# A helical minibinder against a YqaJ viral recombinase domain-containing protein

The starting design was an 89-residue minibinder that rested its first and third helices against the target, a YqaJ viral recombinase domain-containing protein. All structures and binding outcomes here were computed, and none came from an assay.

Target sequence: MISDHDRSYYIGASDTQYVVGNWSTYSFERWYLTKVGMDRMSYSNDAMKAGTAYEHRILESLNLDGLEMDRQVIHGRLRVNLDGNTKDTIYEVKTYMFGKRFKPSKAYWEQVQVEMYATGLRKAFIVAYALQEDDYRNFYRKIEADRISFHPIDYDDEFITKMYLPRLELIIRCLDDGRFPREAV

Starting binder: DDYEDLLRALFRFLRSLDNPKNYKKEQREFRKGMDKVEDTEDLKRIVRFLLKIIRSGSKDKIKDLRKFLKELGKDNPKIGKALKEIEKE

Predicted structure:
């Protein structure tokens, strides 16, 4: 059994697309190897820090009562990091290029499902913000409210209970046993 | 990227331990990739992972993988050194 200090012990909500996807793809193989510690050196990146700060400013601009940011929730082998939440609602921030249509991807939908499952919250939005070219050079620019859109995500209990959890259990057993997953049965 | 190709070869090799139809081919391809590794930290990372699998895997899988890793360490001085260093940890 691997230790809970091991990088491979917890599964994140952002990993859901791999858990429910095709385990025979290169994308899955690469994710799994990363999960078991095959990453190259860790890195520090000013762009990553700026991106996180930009998401915080988007959430703050919503003026939500009781907003909490960066809450981490552990639920069994799940470790979920929420961009923002209130008492009853999850707010997951996504940015996209201005002039393009935002449509929540299947992967974003799946991530939010697991966030709701792990937290026990059953109300969620994807908060989409359109970035212009100048925003990529200056993350301190004022947040423009007319570039924010809310995309509600309804909780899908059948996805969680019939698709996600059975596959999650198989992956966890593989991580614990030092095995590679095979085709889901 | 040569490291990404090596990880893909590693994944195929490890799967071949449980489904031996392609074992010799996948072993050769993984060995080729390991022989090209110049970065000591990349090499140690992979060896450390293989040793973890050996410690927690099945008896049959452990035996075959252990034999391969021992032979690889004898044939490649960089890998042999990495094995010794990791076993002291």
């Amino acid at each position: 059994m691997i230790s809970d200090h091991d990088r491979s012990y917890y599964i994140g909500a952002s990993d859901t697309q791999y858990v429910v996807g095709n385990w025979s793809t290169y994308s899955f193989e690469r994710w799994y190897l990363t999960k078991v510690g095959m990453d190259r050196m860790s890195y520090s990146n000013d762009a990553m820090k700026a991106g996180t700060a930009y998401e915080h400013r988007i959430l703050e601009s919503l003026n939500l009562d009781g907003l909490e940011m960066d809450r981490q929730v552990i639920h069994g082998r799940l470790r979920v990091n929420l961009d923002g939440n209130t008492k009853d609602t999850i707010y997951e921030v996504k940015t996209y290029m201005f002039g393009k249509r935002f449509k929540p991807s299947k992967a974003y939908w799946e991530q939010v499902q697991v966030e709701m499952y792990a937290t026990g919250l059953r109300k969620a939005f994807i908060v989409a913000y359109a970035l212009q070219e100048d925003d990529y050079r200056n993350f301190y620019r004022k947040i423009e409210a007319d570039r924010i859109s809310f995309h509600p995500i309804d909780y899908d209990d059948e996805f969680i209970t019939k698709m996600y959890l059975p596959r999650l259990e198989l992956i966890i057993r593989c991580l614990d046993d030092g095995r590679f997953p095979r085709e889901a049965v | 990227d040569d490291y990404e190709d090596l990880l893909r070869a590693l994944f195929r090799f490890l799967r071949s331990l449980d489904n031996p139809k392609n074992y010799k081919k996948e072993q050769r391809e993984f060995r080729k990739g390991m022989d090209k590794v110049e970065d000591t930290e990349d090499l140690k990372r992979i060896v450390r992972f293989l040793l973890k699998i050996i410690r927690s895997g099945s008896k049959d899988k452990i035996k075959d993988l252990r034999k391969f890793l021992k032979e690889l360490g004898k044939d490649n001085p960089k890998i042999g050194k990495a094995l010794k260093e990791i076993e002291k940890e």

On binder helix 1, Leu7, Phe11 and Leu14 covered a hydrophobic target patch formed by Leu33, Met38 and Phe180, which Phe49 joined from helix 3. At the rim, binder Glu4 and Asp42 paired with target Arg30 and Arg40. Each trial made replacements in the parent, the best binder so far, and was judged against it.

## Trial 1: Leu10→Ile, Leu14→Val, Lys61→Arg

With these replacements, predicted binding went down. Leu10 had grazed target Leu33 and Met38, Leu14 had rested on target Phe180, and loop residue Lys61 had no lasting contact. The variant could not be placed reliably, leaving the cause open.

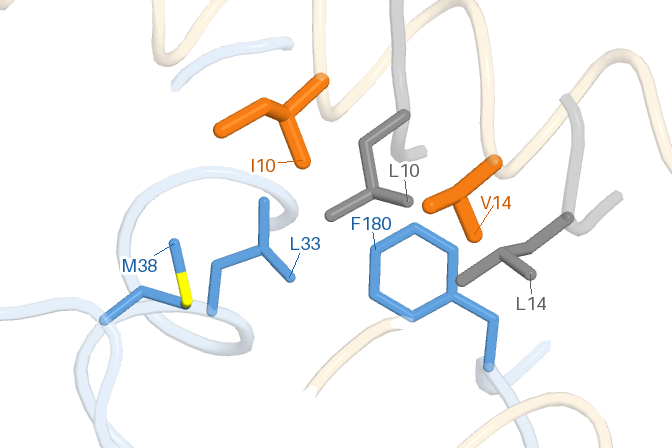
Leu10→Ile and Leu14→Val near target Leu33, Met38 and Phe180, with old side chains gray, new ones orange and target residues blue. Throughout, dashed lines are the polar contacts of just the one model drawn; the text goes by what most predictions agree on, which may be fewer bonds.

## Trial 2: Leu10→Lys, Phe11→Glu

Predicted affinity decreased relative to the parent. Phe11 had lain against target Glu29, Leu33 and Phe180, and no dependable pose remained. Charges probably suited this greasy patch poorly, especially an acid beside Glu29.

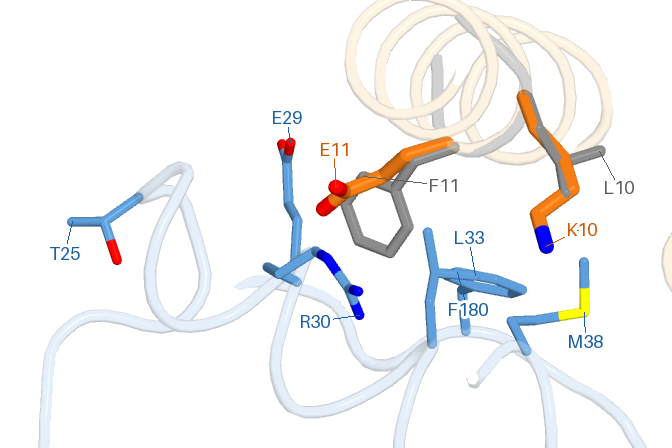
Phe11→Glu and Leu10→Lys, overlaid on the parent's pose, near target Glu29, Leu33, Met38 and Phe180.

## Trial 3: Glu4→Ala, Leu7→Ile

This pair was a predicted step backward. Glu4 had hydrogen-bonded to target Tyr26 and paired with Arg30, while Leu7 touched target Arg30, Leu33 and Met38. The new pose was uncertain; either the missing carboxylate or the altered branching could have been responsible.

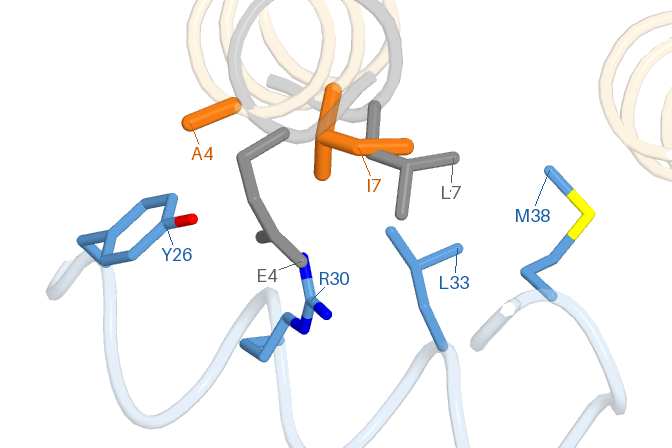
Leu7→Ile and Glu4→Ala beside target Tyr26, Arg30, Leu33 and Met38.

## Trial 4: Arg45→Lys

With this replacement, modelled binding stayed about flat. On helix 3, lysine kept arginine's hydrogen bond to the backbone of target Asp39 but lost its packing along Met38 to Arg40. Binder Phe49 gained target Leu33, perhaps compensating. The starting design remained the parent.

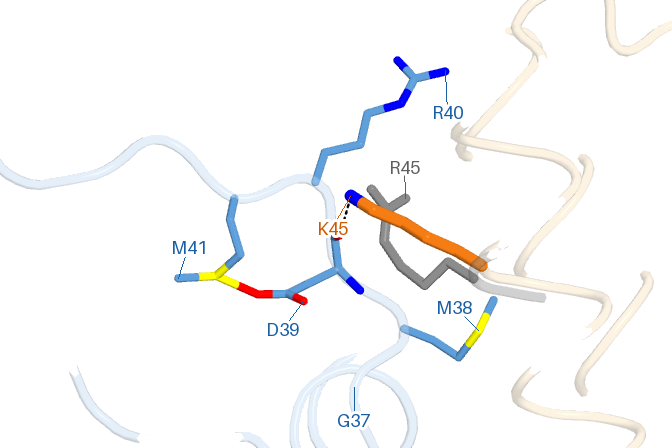
Arg45→Lys against target Met38, Asp39 and Arg40.

## Trial 5: Glu4→Gln, Asp18→Lys, Ser56→Tyr

Computed affinity fell. Glu4 had paired with target Arg30, Asp18 had brushed target Arg182, and Ser56 had bonded to the backbone of target Asp177. No trustworthy pose emerged, though removing acids near two arginines was a plausible cost.

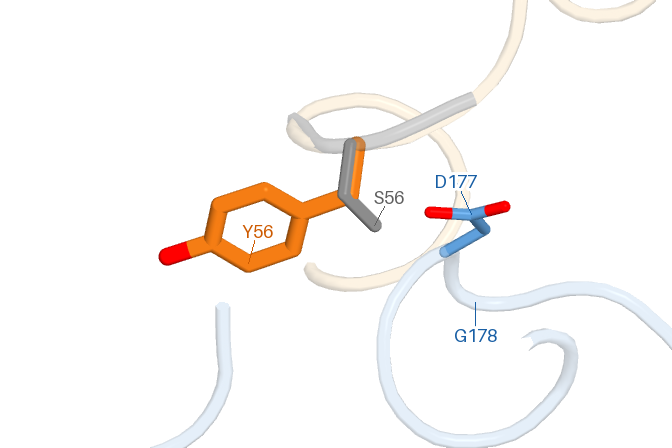
Ser56→Tyr, overlaid on the parent's pose, beside target Asp177 and Gly178.

## Trial 6: Lys59→His

This was a large predicted improvement, and the variant became the parent. Lys59, in the loop after helix 3, had no steady partner. Histidine hydrogen-bonded to the backbone of target Gly178 and lay against Arg179, where a compact, largely neutral ring probably fitted better than a flexible cation. Binder Phe11, Arg15 and Ser58 also picked up packing with target Tyr32, Arg182 and Asp177, respectively.

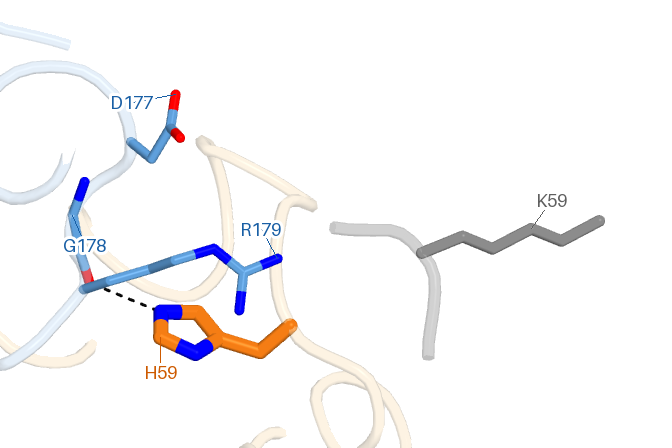
Lys59→His beside target Asp177, Gly178 and Arg179, with the old binder overlaid on the new pose.

## Trial 7: Leu10→Phe, Asn19→Val, Arg45→Lys

With these three, predicted binding dropped sharply. Phe10 added target Leu33 to leucine's Met38 contact, while Val19 gave up a faint touch on target Arg182. Lys45 bonded to the target Asp39 backbone but packed only on Met38, and binder Phe11 lost target Tyr32. These modest shifts did not explain so large a drop.

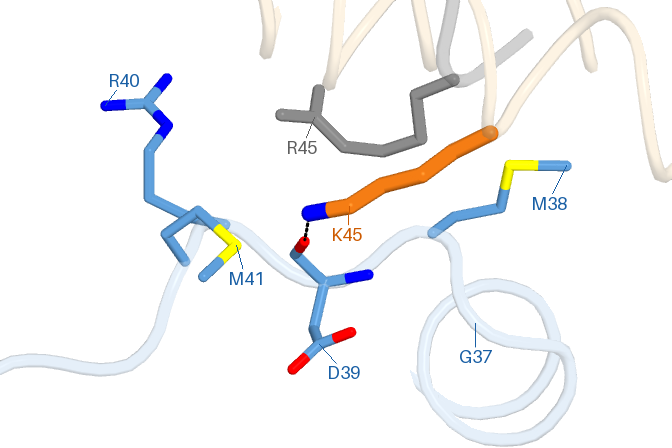
Arg45→Lys near target Met38, Asp39 and Arg40.

## Trial 8: Arg12→Glu, Arg45→Lys

Modelled affinity decreased greatly, and no reliable pose was found. On helix 1, Arg12 had formed a salt bridge with target Glu29, which glutamate would repel. That reversal was the likelier culprit, since Arg45→Lys alone had been tolerated in the earlier parent.

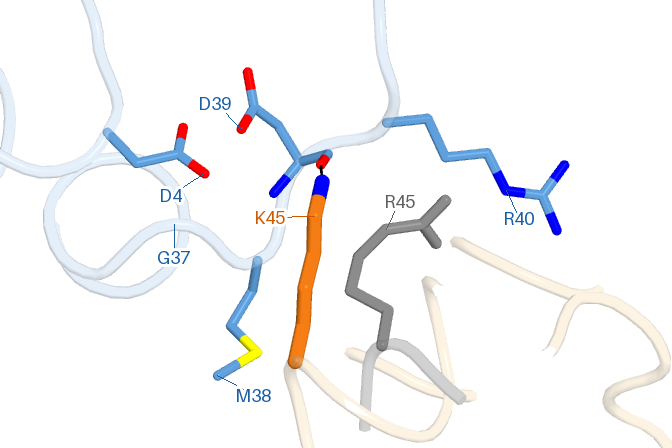
Arg45→Lys alongside target Gly37 through Arg40.

## Trial 9: Phe11→Trp, His59→Leu

The pair was a predicted setback. Tryptophan kept most of phenylalanine's neighbours and hydrogen-bonded to target Glu29, but lost Leu33. Leu59, whose side chain cannot hydrogen-bond, let go of target Gly178 and Arg179. Binder Glu4 also lost its bond to target Tyr26, so the damage may have had several sources.

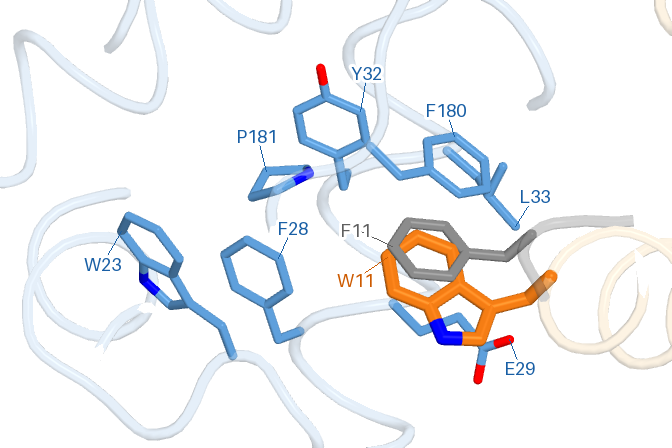
Phe11→Trp among target Phe28, Glu29, Tyr32, Leu33 and Phe180.

## Trial 10: Leu10→Phe

With this replacement alone, computed binding went down. The ring touched only target Met38, as leucine had, while binder Glu4, Phe11 and Arg15 lost packing with target Arg30, Tyr32 and Arg182, respectively. The extra bulk may have unsettled helix 1.

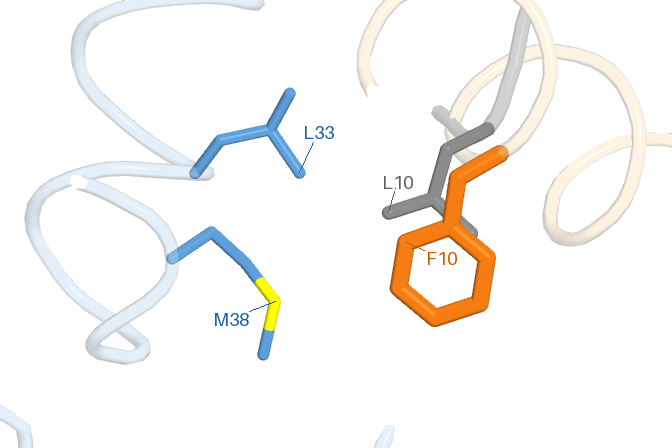
Leu10→Phe beside target Leu33 and Met38.

## Trial 11: Asp42→Glu, Phe49→Tyr

Predicted affinity declined. Glu42 lost aspartate's salt bridge to target Arg40, and Tyr49 kept target Val36 and Met38 but lost Phe180. New hydrogen bonds elsewhere did not make up for it, suggesting that the acid's length, the ring's nonpolar tip, or both mattered.

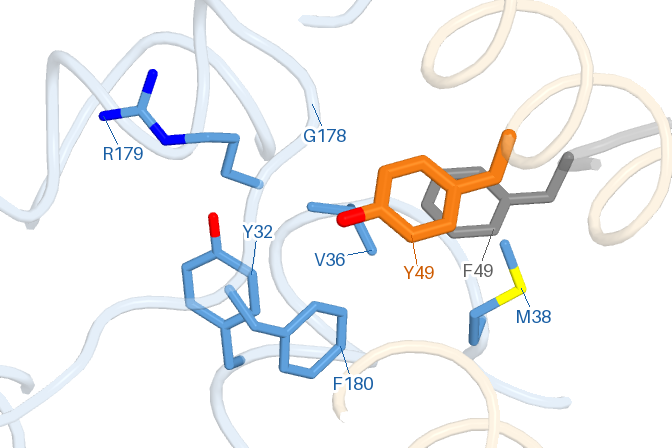
Phe49→Tyr near target Val36, Met38 and Phe180.

## Trial 12: His59→Lys, Ala82→Val

This was a large predicted step backward, with no convincing pose. Restoring lysine removed the histidine that had held target Gly178 and Arg179, which probably explained much of the loss. Ala82, on helix 5, had no steady target contact, but an indirect effect of valine could not be excluded.

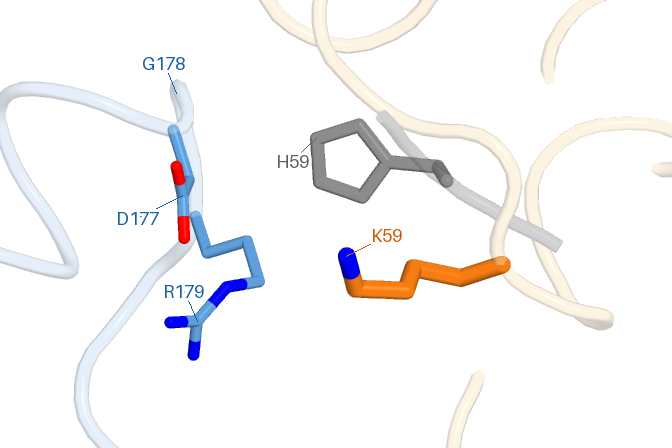
His59→Lys next to target Asp177, Gly178 and Arg179.

## Trial 13: His59→Tyr

With this replacement, modelled binding weakened. Tyrosine still lay on target Arg179 but bonded to the backbone of Phe180 instead of Gly178, and binder Ile53 lost its Gly178 contact. The longer side chain seemed to fit this loop less well.

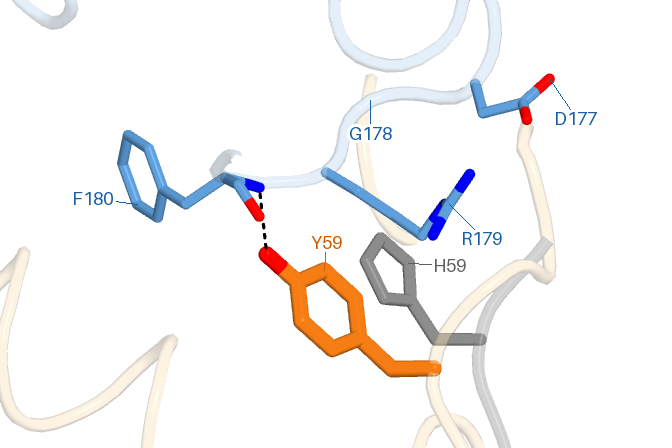
His59→Tyr against target Gly178, Arg179 and Phe180.

## Trial 14: Arg12→Ala

Computed affinity decreased. Alanine could not maintain the salt bridge to target Glu29, and neighbouring Phe11 and Arg15 lost target Tyr32 and Arg182, respectively. The charge pair apparently helped seat helix 1.

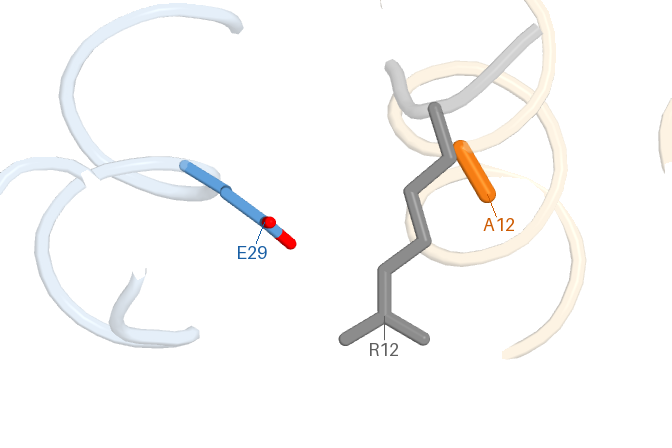
Arg12→Ala opposite target Glu29.

## Trial 15: Arg8→Tyr, Arg12→Asn, Arg15→Glu

Together these were a predicted loss, and the pose shifted. Tyr8 touched target Glu29 rather than Tyr26, while Asn12 lost the Glu29 salt bridge. Glu15 paired with target Arg182 but surrendered arginine's bonds to the backbones of target Trp23 and Pro181. The new charge pair presumably could not repay those losses.

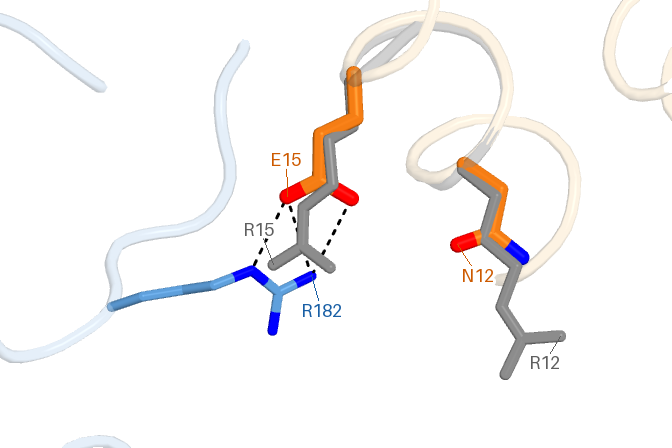
Arg15→Glu and Arg12→Asn with target Arg182, the old binder overlaid on the new pose.

## Trial 16: Leu14→Val, Ser56→Leu

With this pair, predicted binding rose greatly, giving a new parent. Val14 kept leucine's contact with target Phe180. Ser56 had only grazed target Asp177 in the parent, whereas Leu56 packed against it. Better filling at the end of helix 3 was a plausible reason, although neither replacement was tested alone.

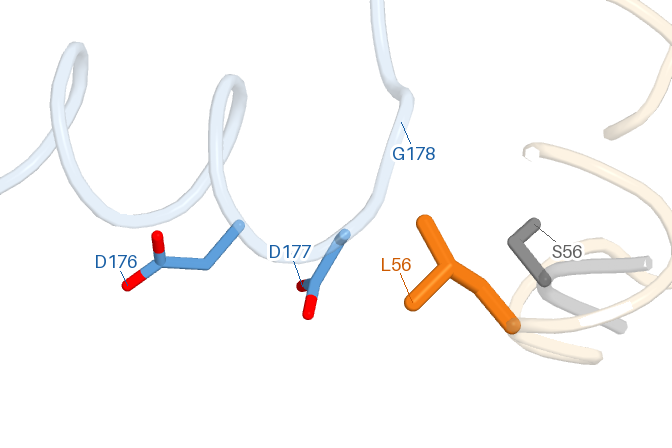
Ser56→Leu against target Asp176, Asp177 and Gly178.

## Trial 17: Phe11→Val, Ile53→Val, Ser58→Ala

Modelled affinity increased, and all three were kept. Val11 retained target Glu29, Leu33 and Phe180 but lost Tyr32, and Val53 stayed on target Gly178. Ala58 lost serine's hydrogen bond to target Asp177 while keeping its packing there and its backbone bond to Arg179. Binder Leu7, Arg15 and Leu56 gained target Leu33, Phe180 and Asp176, respectively, so the smaller side chains together may have allowed closer seating.

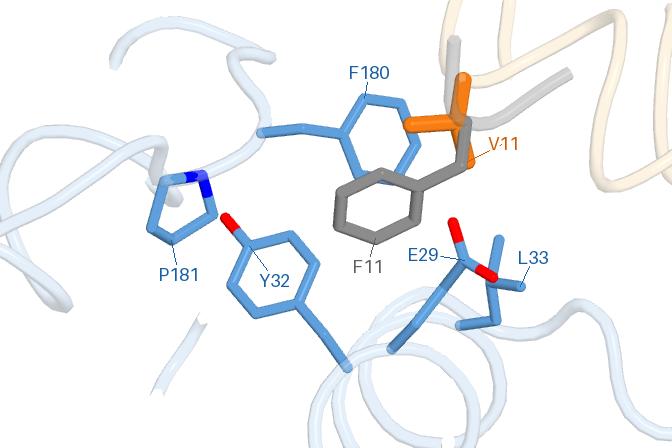
Phe11→Val among target Glu29, Tyr32, Leu33 and Phe180.

## The final design

The best design carried Phe11→Val, Leu14→Val, Ile53→Val, Ser56→Leu, Ser58→Ala and Lys59→His. It had a confidently modelled interface and was predicted to bind far better than the start.

Final binder: DDYEDLLRALVRFVRSLDNPKNYKKEQREFRKGMDKVEDTEDLKRIVRFLLKVIRLGAHDKIKDLRKFLKELGKDNPKIGKALKEIEKE

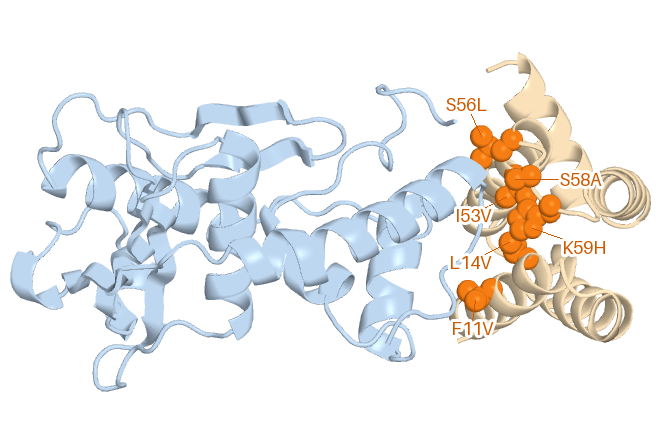
The final complex, with the target pale blue, the binder pale orange and side chains differing from the start as orange spheres.

## What this target wants from a binder

The predictions favored nonpolar cover for target Leu33, Val36, Met38 and Phe180, supplied by binder Leu7, Val11, Val14 and Phe49. Position 11 did not need an aromatic ring, and leucine was preferred to phenylalanine at 10.

Along target Asp176 to Arg179, they favored histidine at binder position 59, the clearest single gain, accompanied by Val53, Leu56 and Ala58. At the rim, the best design kept acids at 4, 18 and 42, facing target Arg30, Arg179 and Arg40, and arginines at 15 and 45 that bonded to target backbone. Arg12 was worth keeping in the parents where it was tested, although its bridge to target Glu29 was not among the final contacts.

The predictions argued against tyrosine at 59 and alanine at 12. On weaker evidence from combined replacements, they also disfavored lysine or leucine at 59, charges in the hydrophobic patch, an acid facing target Glu29, loss of the acid at 4, and lengthening Asp42 or adding a hydroxyl to Phe49.